Client: A tryptophan lies among the aromatic side chains on the strands of this site, with arginine-bearing loops nearby. The target is a DUF1579 domain-containing protein from Saprospirales, and the design is a helical, 63-residue minibinder.

Target sequence: MNQFTLLLGLLIVAASGSVYGQQAPCSGPEFRQFDFWVGEWDVYHSTADTIVGYNHIKNILNGCVIEENWTGGSGFLGKSFNTYNPVDSTWNQVWVDAGGSNYHFKGGFTDGRMLLKGETISRQNGQKVLFEMSYTPDPDAHTVRQVWKASRDEGASWNTIFDGVYKKRPTVDGGR

Starting binder: MTEEEKEKIIKKLHKIAAKLYDAKNILHLKPVGNETDEVFEAIDALADSFDNTQEIIKIVEKI

The two are predicted to dock like this:
């Protein structure tokens, strides 16, 4: 075995080992499935040219969490935290707001959209309320459509809570 | 009406519409006290007011 062959073999092994630096926590394609939602957005009503709220969606904790920061048209505030759990291969969201809501959702990215489901119990009468929430990117239009609906009759009928189209906020540096 | 006045009116109407939508969503998000027919009637009235505001915007845009 000559010196040149030994040196080349060691360099190949060392180079191969260093490529696996992609093993950082919350790395891999599943953790990026909600990245289409990251940004600062004007949120329009789904069928009108009216901004109904603003949403600032951040990638935080080194890609482990997608954080939502919602402001409605009258200043109503809400947040959510969204995580991919590789143990069960699901996306999980908790939504909280200034009205005291606390809703939990679980699902995943399927058929070109993030589809989350949840349920809660009415504190007034013990009625089960089902939630279905979807986030659908349109990469050509650079938009996201969010639909959140609820059922109080075990899925026989649904009422829409929210239906909005996300459009990127104009930068202020170009308008100075 | 001037174009500047028209733009100001349309902007105010959009702000009204956004507030109506936010109020409707707040009522949807509070299950305690939100399960009555009266609350759903209020939700429907807010949605109808949003739609009427949109119709007014379209009228003003044509002036």
């Amino acid at each position: 075995m000559n010196q040149f062959t030994l040196l080349l073999g060691l360099l190949i092994v060392a180079a191969s080992g260093s490529v696996y630096g992609q093993q950082a926590p919350c790395s891999g394609p599943e953790f990026r499935q909600f990245d289409f939602w990251v940004g600062e957005w004007d949120v329009y009503h789904s069928t009108a040219d009216t901004i109904v709220g603003y949403n600032h969606i951040k990638n935080i904790l080194n890609g482990c969490v997608i954080e939502e920061n919602w402001t409605g048209g009258s200043g109503f505030l809400g947040k959510s935290f969204n995580t991919y759990n590789p143990v069960d291969s699901t996306w999980n969201q908790v939504w909280v707001d200034a009205g005291g809501s606390n809703y939990h959702f679980k699902g995943g990215f399927t058929d070109g959209r993030m589809l989350l489901k949840g349920e809660t119990i009415s504190r007034q009468n013990g009625q089960k309320v089902l939630f279905e929430m979807s986030y659908t990117p349109d990469p050509d239009a650079h938009t996201v459509r969010q639909v959140w609906k609820a059922s109080r009759d075990e899925g026989a009928s649904w009422n829409t809570i929210f239906d909005g189209v996300y459009k990127k906020r104009p930068t202020v540096d170009g308008g100075r | 009406m001037t174009e500047e006045e028209k733009e100001k009116i349309i902007k105010k109407l959009h702000k009204i519409a956004a507030k109506l939508y936010d109020a409707k969503n707040i009522l949807h998000l509070k299950p305690v006290g939100n399960e009555t027919d009266e609350v759903f009637e209020a939700i429907d009235a807010l949605a109808d007011s949003f739609d009427n505001t949109q119709e007014i915007i379209k009228i003003v845009e044509k002036i």

Consultant: Every structure and every effect on binding here is computed, not measured, and reflects how a model judges the predicted interface.

Client: What does H28Y/G33H/F50L do to the binder?

Consultant: It ranks far worse than the start. Originally, binder H28 on helix 1 rests against target I161, and F50 on helix 2 against target H45 and A48. The candidate cannot be placed reliably, so no single substitution can be blamed.

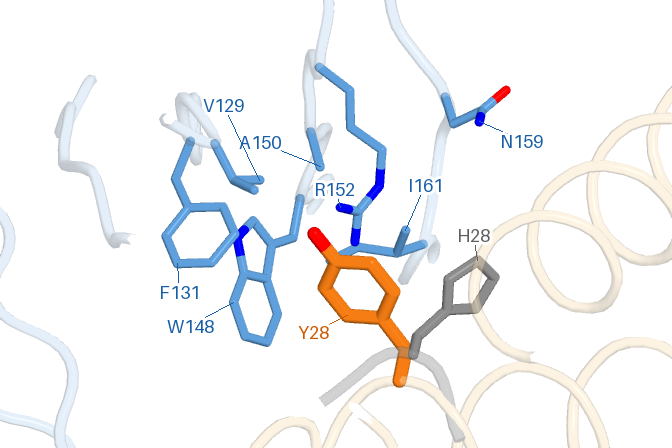
H28Y near target W148 and I161, with the old side chain gray, the new one orange and target residues blue. Only one of the repeated predictions is pictured each time, with dashes for its possible hydrogen bonds; some don't hold up in repeat predictions, and the text doesn't count them.

Client: How about H14R/P31H/N34E?

Consultant: Predicted binding is reduced. Binder R14 forms a salt bridge with target D49 but gives up histidine's hydrogen bonds to target T50 and the D49 backbone. That may outweigh the new bridge from loop residue E34 to target R123. Binder H31 finds no lasting partner.

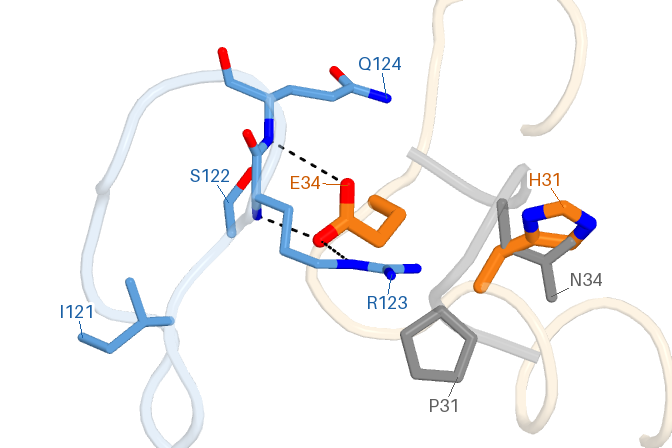
N34E and P31H near target S122 and R123, with the old binder laid onto the new pose.

Client: And P31Y alone?

Consultant: It ranks better and becomes the running best. The tyrosine, at the end of helix 1, makes no persistent target contact, so its effect is probably indirect. Nearby, binder L29 gains contact with target W95, and binder G33 and N34 gain hydrogen bonds to target S122 and R123, although binder Y21 and D22 lose some.

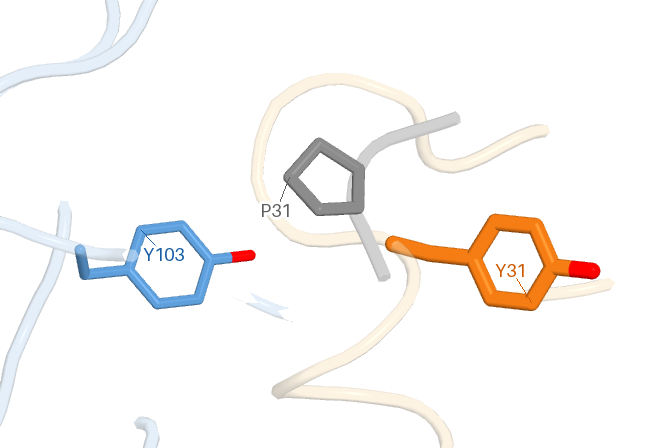
P31Y beside target Y103.

Client: What happens with L29G/G33S?

Consultant: The calculation strongly disfavors it. Binder L29 nestles against target F76, W95 and W148, and glycine has no side chain to cover those rings. Binder S33 also loses the backbone hydrogen bond to target S122, so either change could contribute.

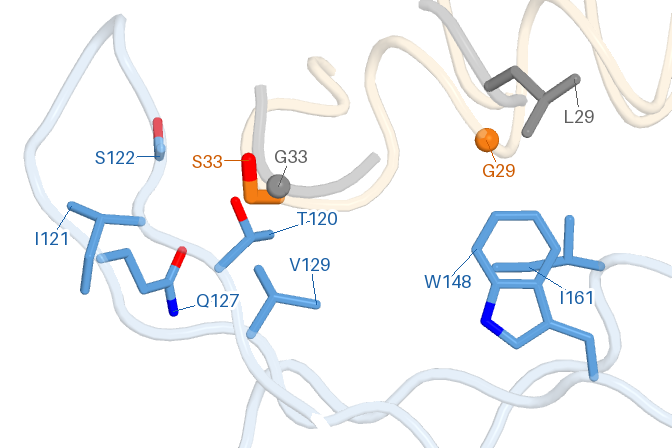
L29G and G33S with target S122, W148 and I161.

Client: Where does T36Y/Q54S land?

Consultant: Far below the running best. Loop position 36 only grazes target Q124 either way. Binder S54 keeps the hydrogen bond to target T50 but no longer reaches A48, and binder H14 loses its hold on target D49 and T50. The longer glutamine may help seat this end of the binder.

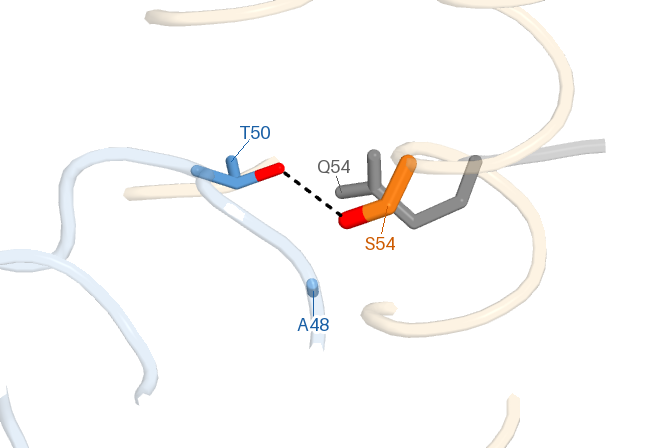
Q54S beside target A48 and T50.

Client: What about N34D?

Consultant: Predicted binding is essentially unchanged, so it is not kept. Binder N34 already hydrogen-bonds to target R123 and Q124. Aspartate adds a salt bridge to R123, but an exposed ion pair may bring little net benefit.

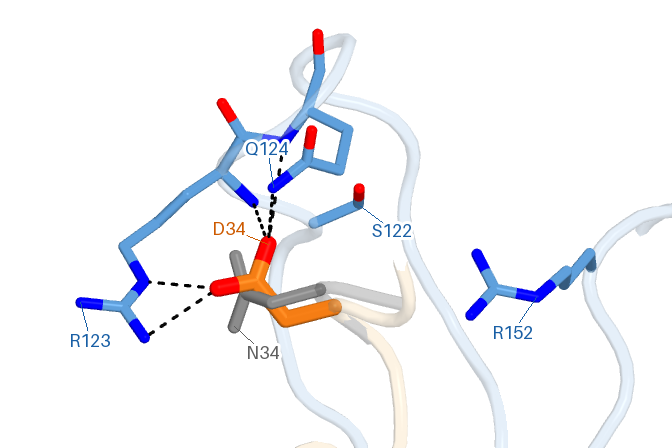
N34D with target S122, R123 and Q124.

Client: How does H28M/V32A/G33Q fare?

Consultant: It is expected to hurt. Binder M28 still meets target I161, and Q33 gains hydrogen bonds to target T120 and R123. However, shrinking binder V32 loses target Y103 and I161, leaving only F131. Thinner hydrophobic packing is a plausible cost.

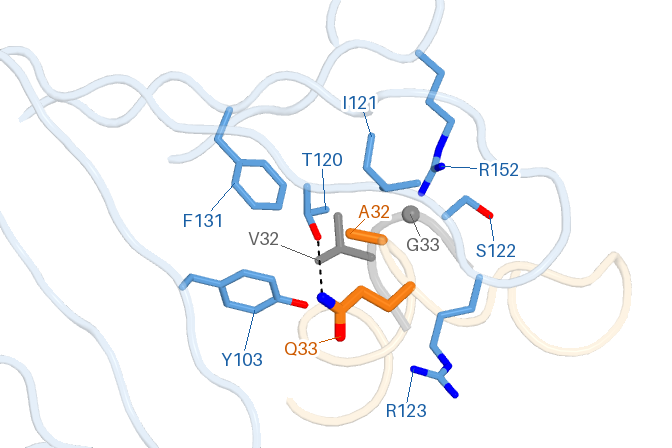
V32A and G33Q near target Y103, T120, R123 and F131.

Client: And N25F/F40W?

Consultant: Predicted binding is improved, and both substitutions carry forward. Binder N25, on helix 1, hardly reaches the target, whereas phenylalanine lies against target W70, W148, I161 and F162, a natural setting for a nonpolar ring. Binder W40 only brushes target R152 and N159. The contacts point to F25, though neither change is tested alone.

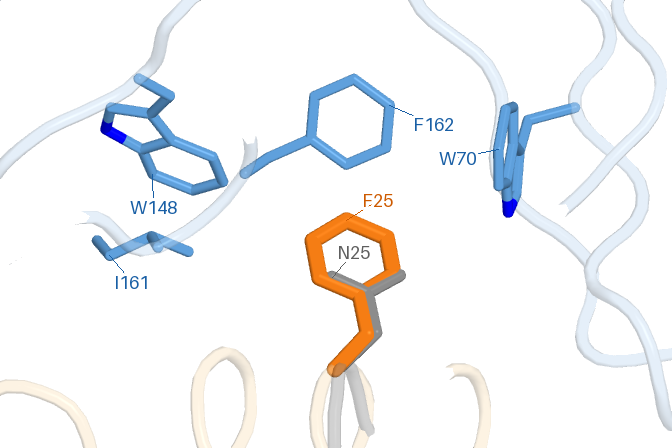
N25F among target W70, W148, I161 and F162.

Client: What comes of H14T/N34Q?

Consultant: This candidate ranks far worse. Binder Q34 stays engaged around target R123, but T14 loses the hydrogen bonds to target D49 and T50, perhaps because threonine is too short. Binder F25 also slips off target W148.

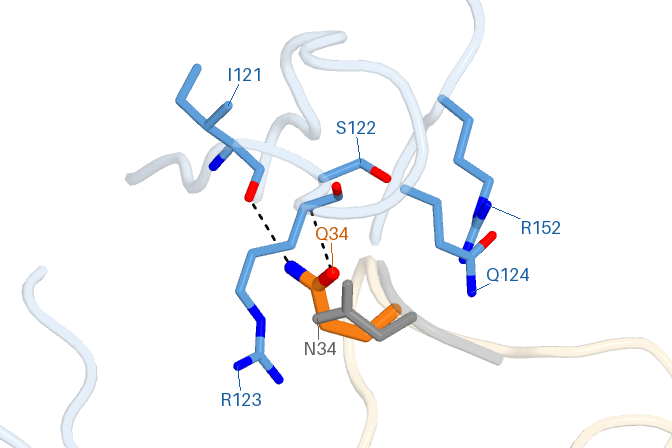
N34Q near target I121, S122, R123 and Q124.

Client: What about D22V/L29E?

Consultant: It is heavily disfavored, and no dependable bound arrangement emerges. In the running best, binder D22 hydrogen-bonds to target S74 and the F76 backbone, which valine's side chain cannot do. Glutamate at binder position 29 would put a charge among aromatic rings. Either could be responsible.

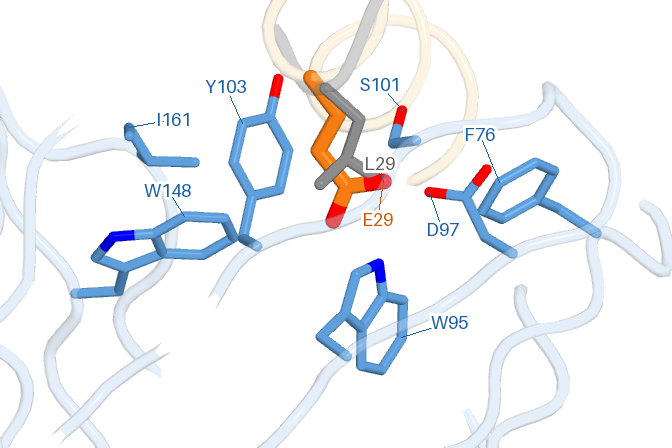
L29E near target F76, W95 and W148, with the variant laid onto the earlier design's pose.

Client: How does V32P/N34D compare?

Consultant: It ranks about level and is set aside. Proline, also compact and nonpolar, preserves valine's contacts with target Y103 and F131. Binder D34 gains a hydrogen bond to target S122 as binder G33 loses its own.

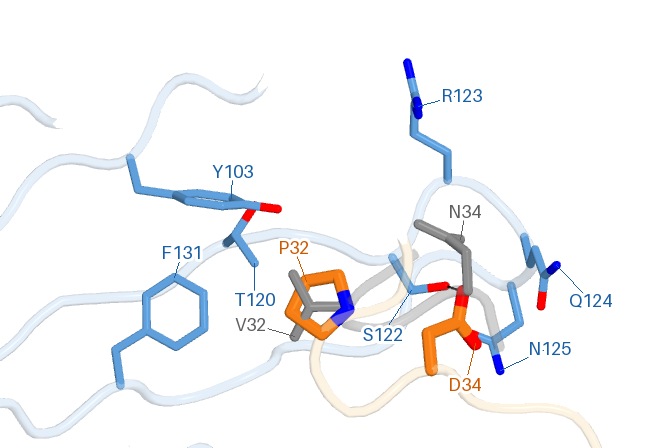
V32P and N34D with target Y103, S122, Q124 and F131.

Client: And N34D/I63L?

Consultant: The calculation has no clear preference, so the running best stands. Binder D34 pairs with target R123, while the binder's terminal position 63 has no consistent target contact with either side chain.

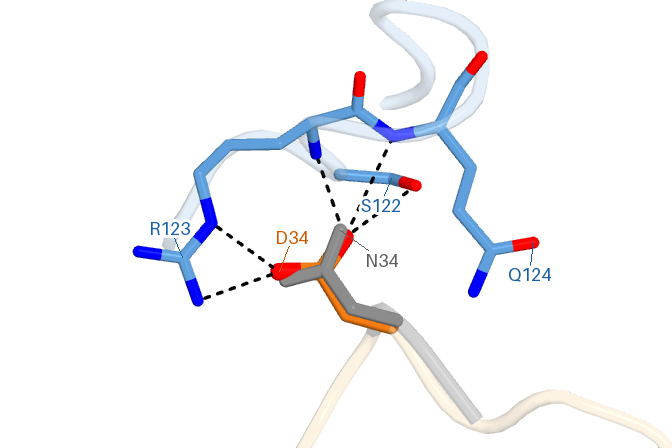
N34D beside target S122, R123 and Q124.

Client: What does N34D do alone, now that the binder has F25 and W40?

Consultant: Again, predicted binding hardly moves, and asparagine stays. Aspartate adds a hydrogen bond to target S122 and the bridge to R123, which shows that extra contacts need not raise the ranking.

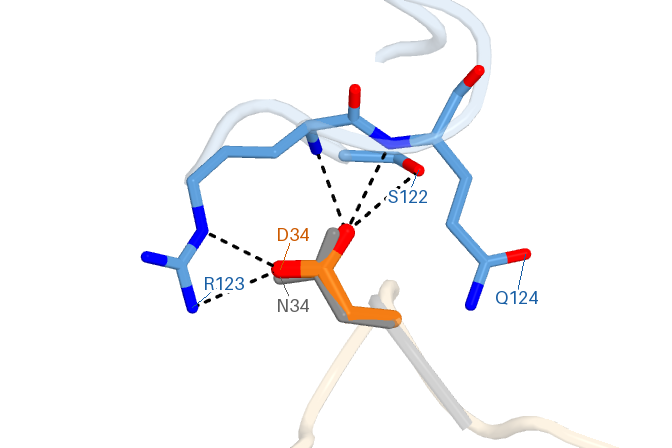
N34D against target S122 through Q124.

Client: How about K30R/N34D/N52D?

Consultant: It is favored by the calculation and becomes the running best. Binder K30 only skims the surface, whereas R30 forms a salt bridge with target D97 and hydrogen-bonds to target G99 and S101, as suits arginine's broad, charged tip. Binder D34 again pairs with target R123, and D52 on helix 2 has no stable partner. Since N34D alone is neutral, R30 is the likeliest contributor, but it is not isolated.

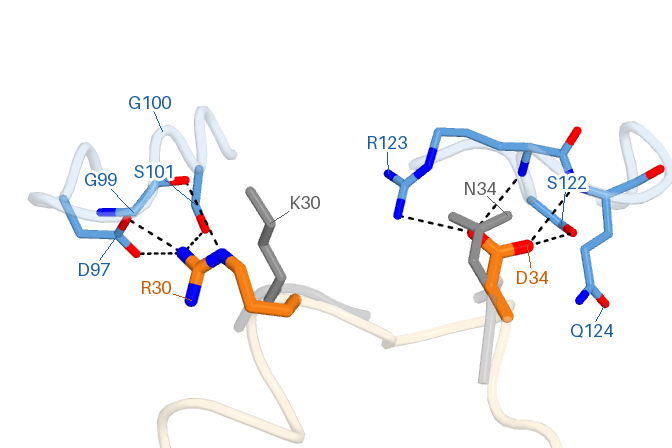
N34D and K30R with target D97, G99, S101 and R123.

Client: What is the effect of A18K/E35V?

Consultant: Predicted binding is sharply reduced. On helix 1, binder K18 reaches target I51, Y54 and G73, but binder H14 and Y21 lose hydrogen bonds to the target backbone, suggesting crowding. Binder V35 still touches target R152 but cannot keep glutamate's salt bridge.

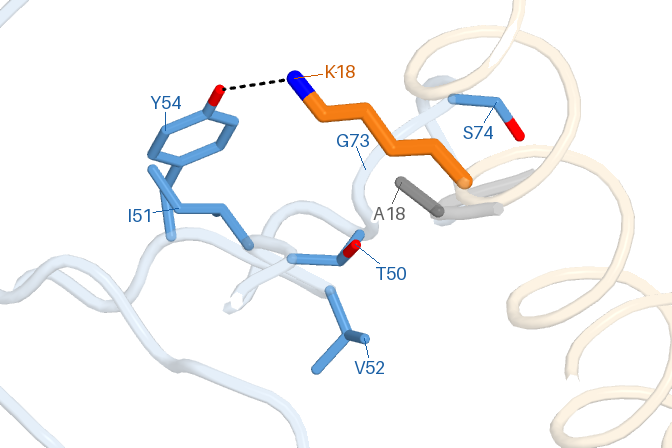
A18K near target I51, Y54 and G73.

Client: And D44E?

Consultant: It ranks much the same and is not adopted. This helix 2 position keeps its charge, and neither side chain engages the target steadily.

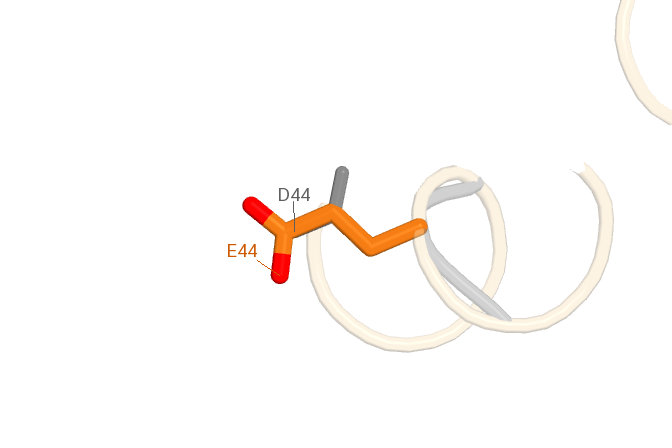
D44E, with no target residue close enough to be drawn.

Client: What does A18L do?

Consultant: It ranks worse. Where alanine makes only glancing contact, leucine presses against target I51, V52, Y54 and G73. As with lysine, binder H14 and Y21 lose their bonds to the backbones of target D49 and D163, and here binder K19 also leaves target S74. Extra bulk probably nudges the helix out of place.

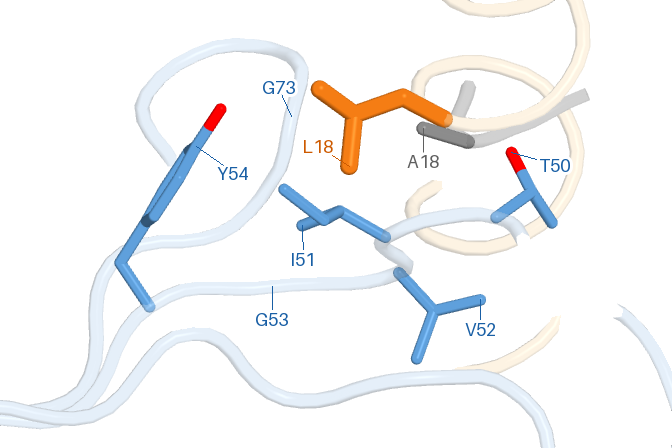
A18L among target I51, V52, Y54 and G73.

Client: How does H14K/K19S/R30K fare?

Consultant: It is expected to hurt considerably. Binder K14 pairs with target D49 but abandons T50, and S19 scarcely reaches target S74. Binder K30 keeps only the hydrogen bond to target G99, losing D97 and S101. These losses cannot be weighed separately.

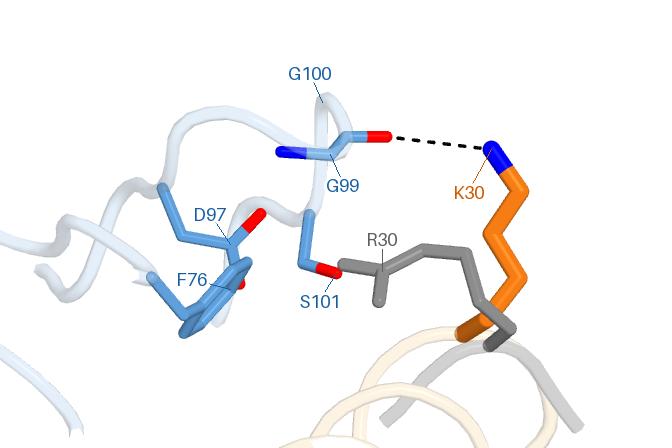
R30K near target D97, G99 and S101.

Client: Which design is best overall?

Consultant: The one carrying N25F/K30R/P31Y/N34D/F40W/N52D. It ranks far better than the start, with a confidently predicted interface.

Final binder: MTEEEKEKIIKKLHKIAAKLYDAKFILHLRYVGDETDEVWEAIDALADSFDDTQEIIKIVEKI

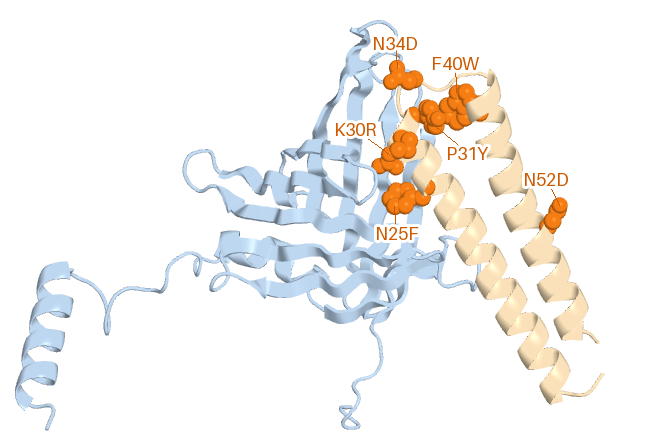
The whole final complex, with the target pale blue, the binder pale orange and side chains that differ from the start as orange spheres.

Client: So what does this target want from a binder?

Consultant: The predictions favor a helix that presents nonpolar side chains to the target's aromatic strands. Binder F25 and L29 cover the patch around target F76 and W148, Y21 meets target H45 and F162, and valine or proline at loop position 32 fits target Y103 and F131.

Around that core, they favor well-placed polar groups: binder D22 at target S74, R30 at target D97, E35 at target R152, and H14 and Q54 at target T50. Every candidate replacing H14 weakens that contact and ranks worse, though always alongside other substitutions. Binder Y31 is favored without a direct contact, while position 34 accepts asparagine or aspartate.

The predictions argue against bulk at binder position 18. With less certainty, because the changes come in groups, they also discourage glycine or a negative charge at 29, alanine at 32, and shortening the polar anchors or making them nonpolar.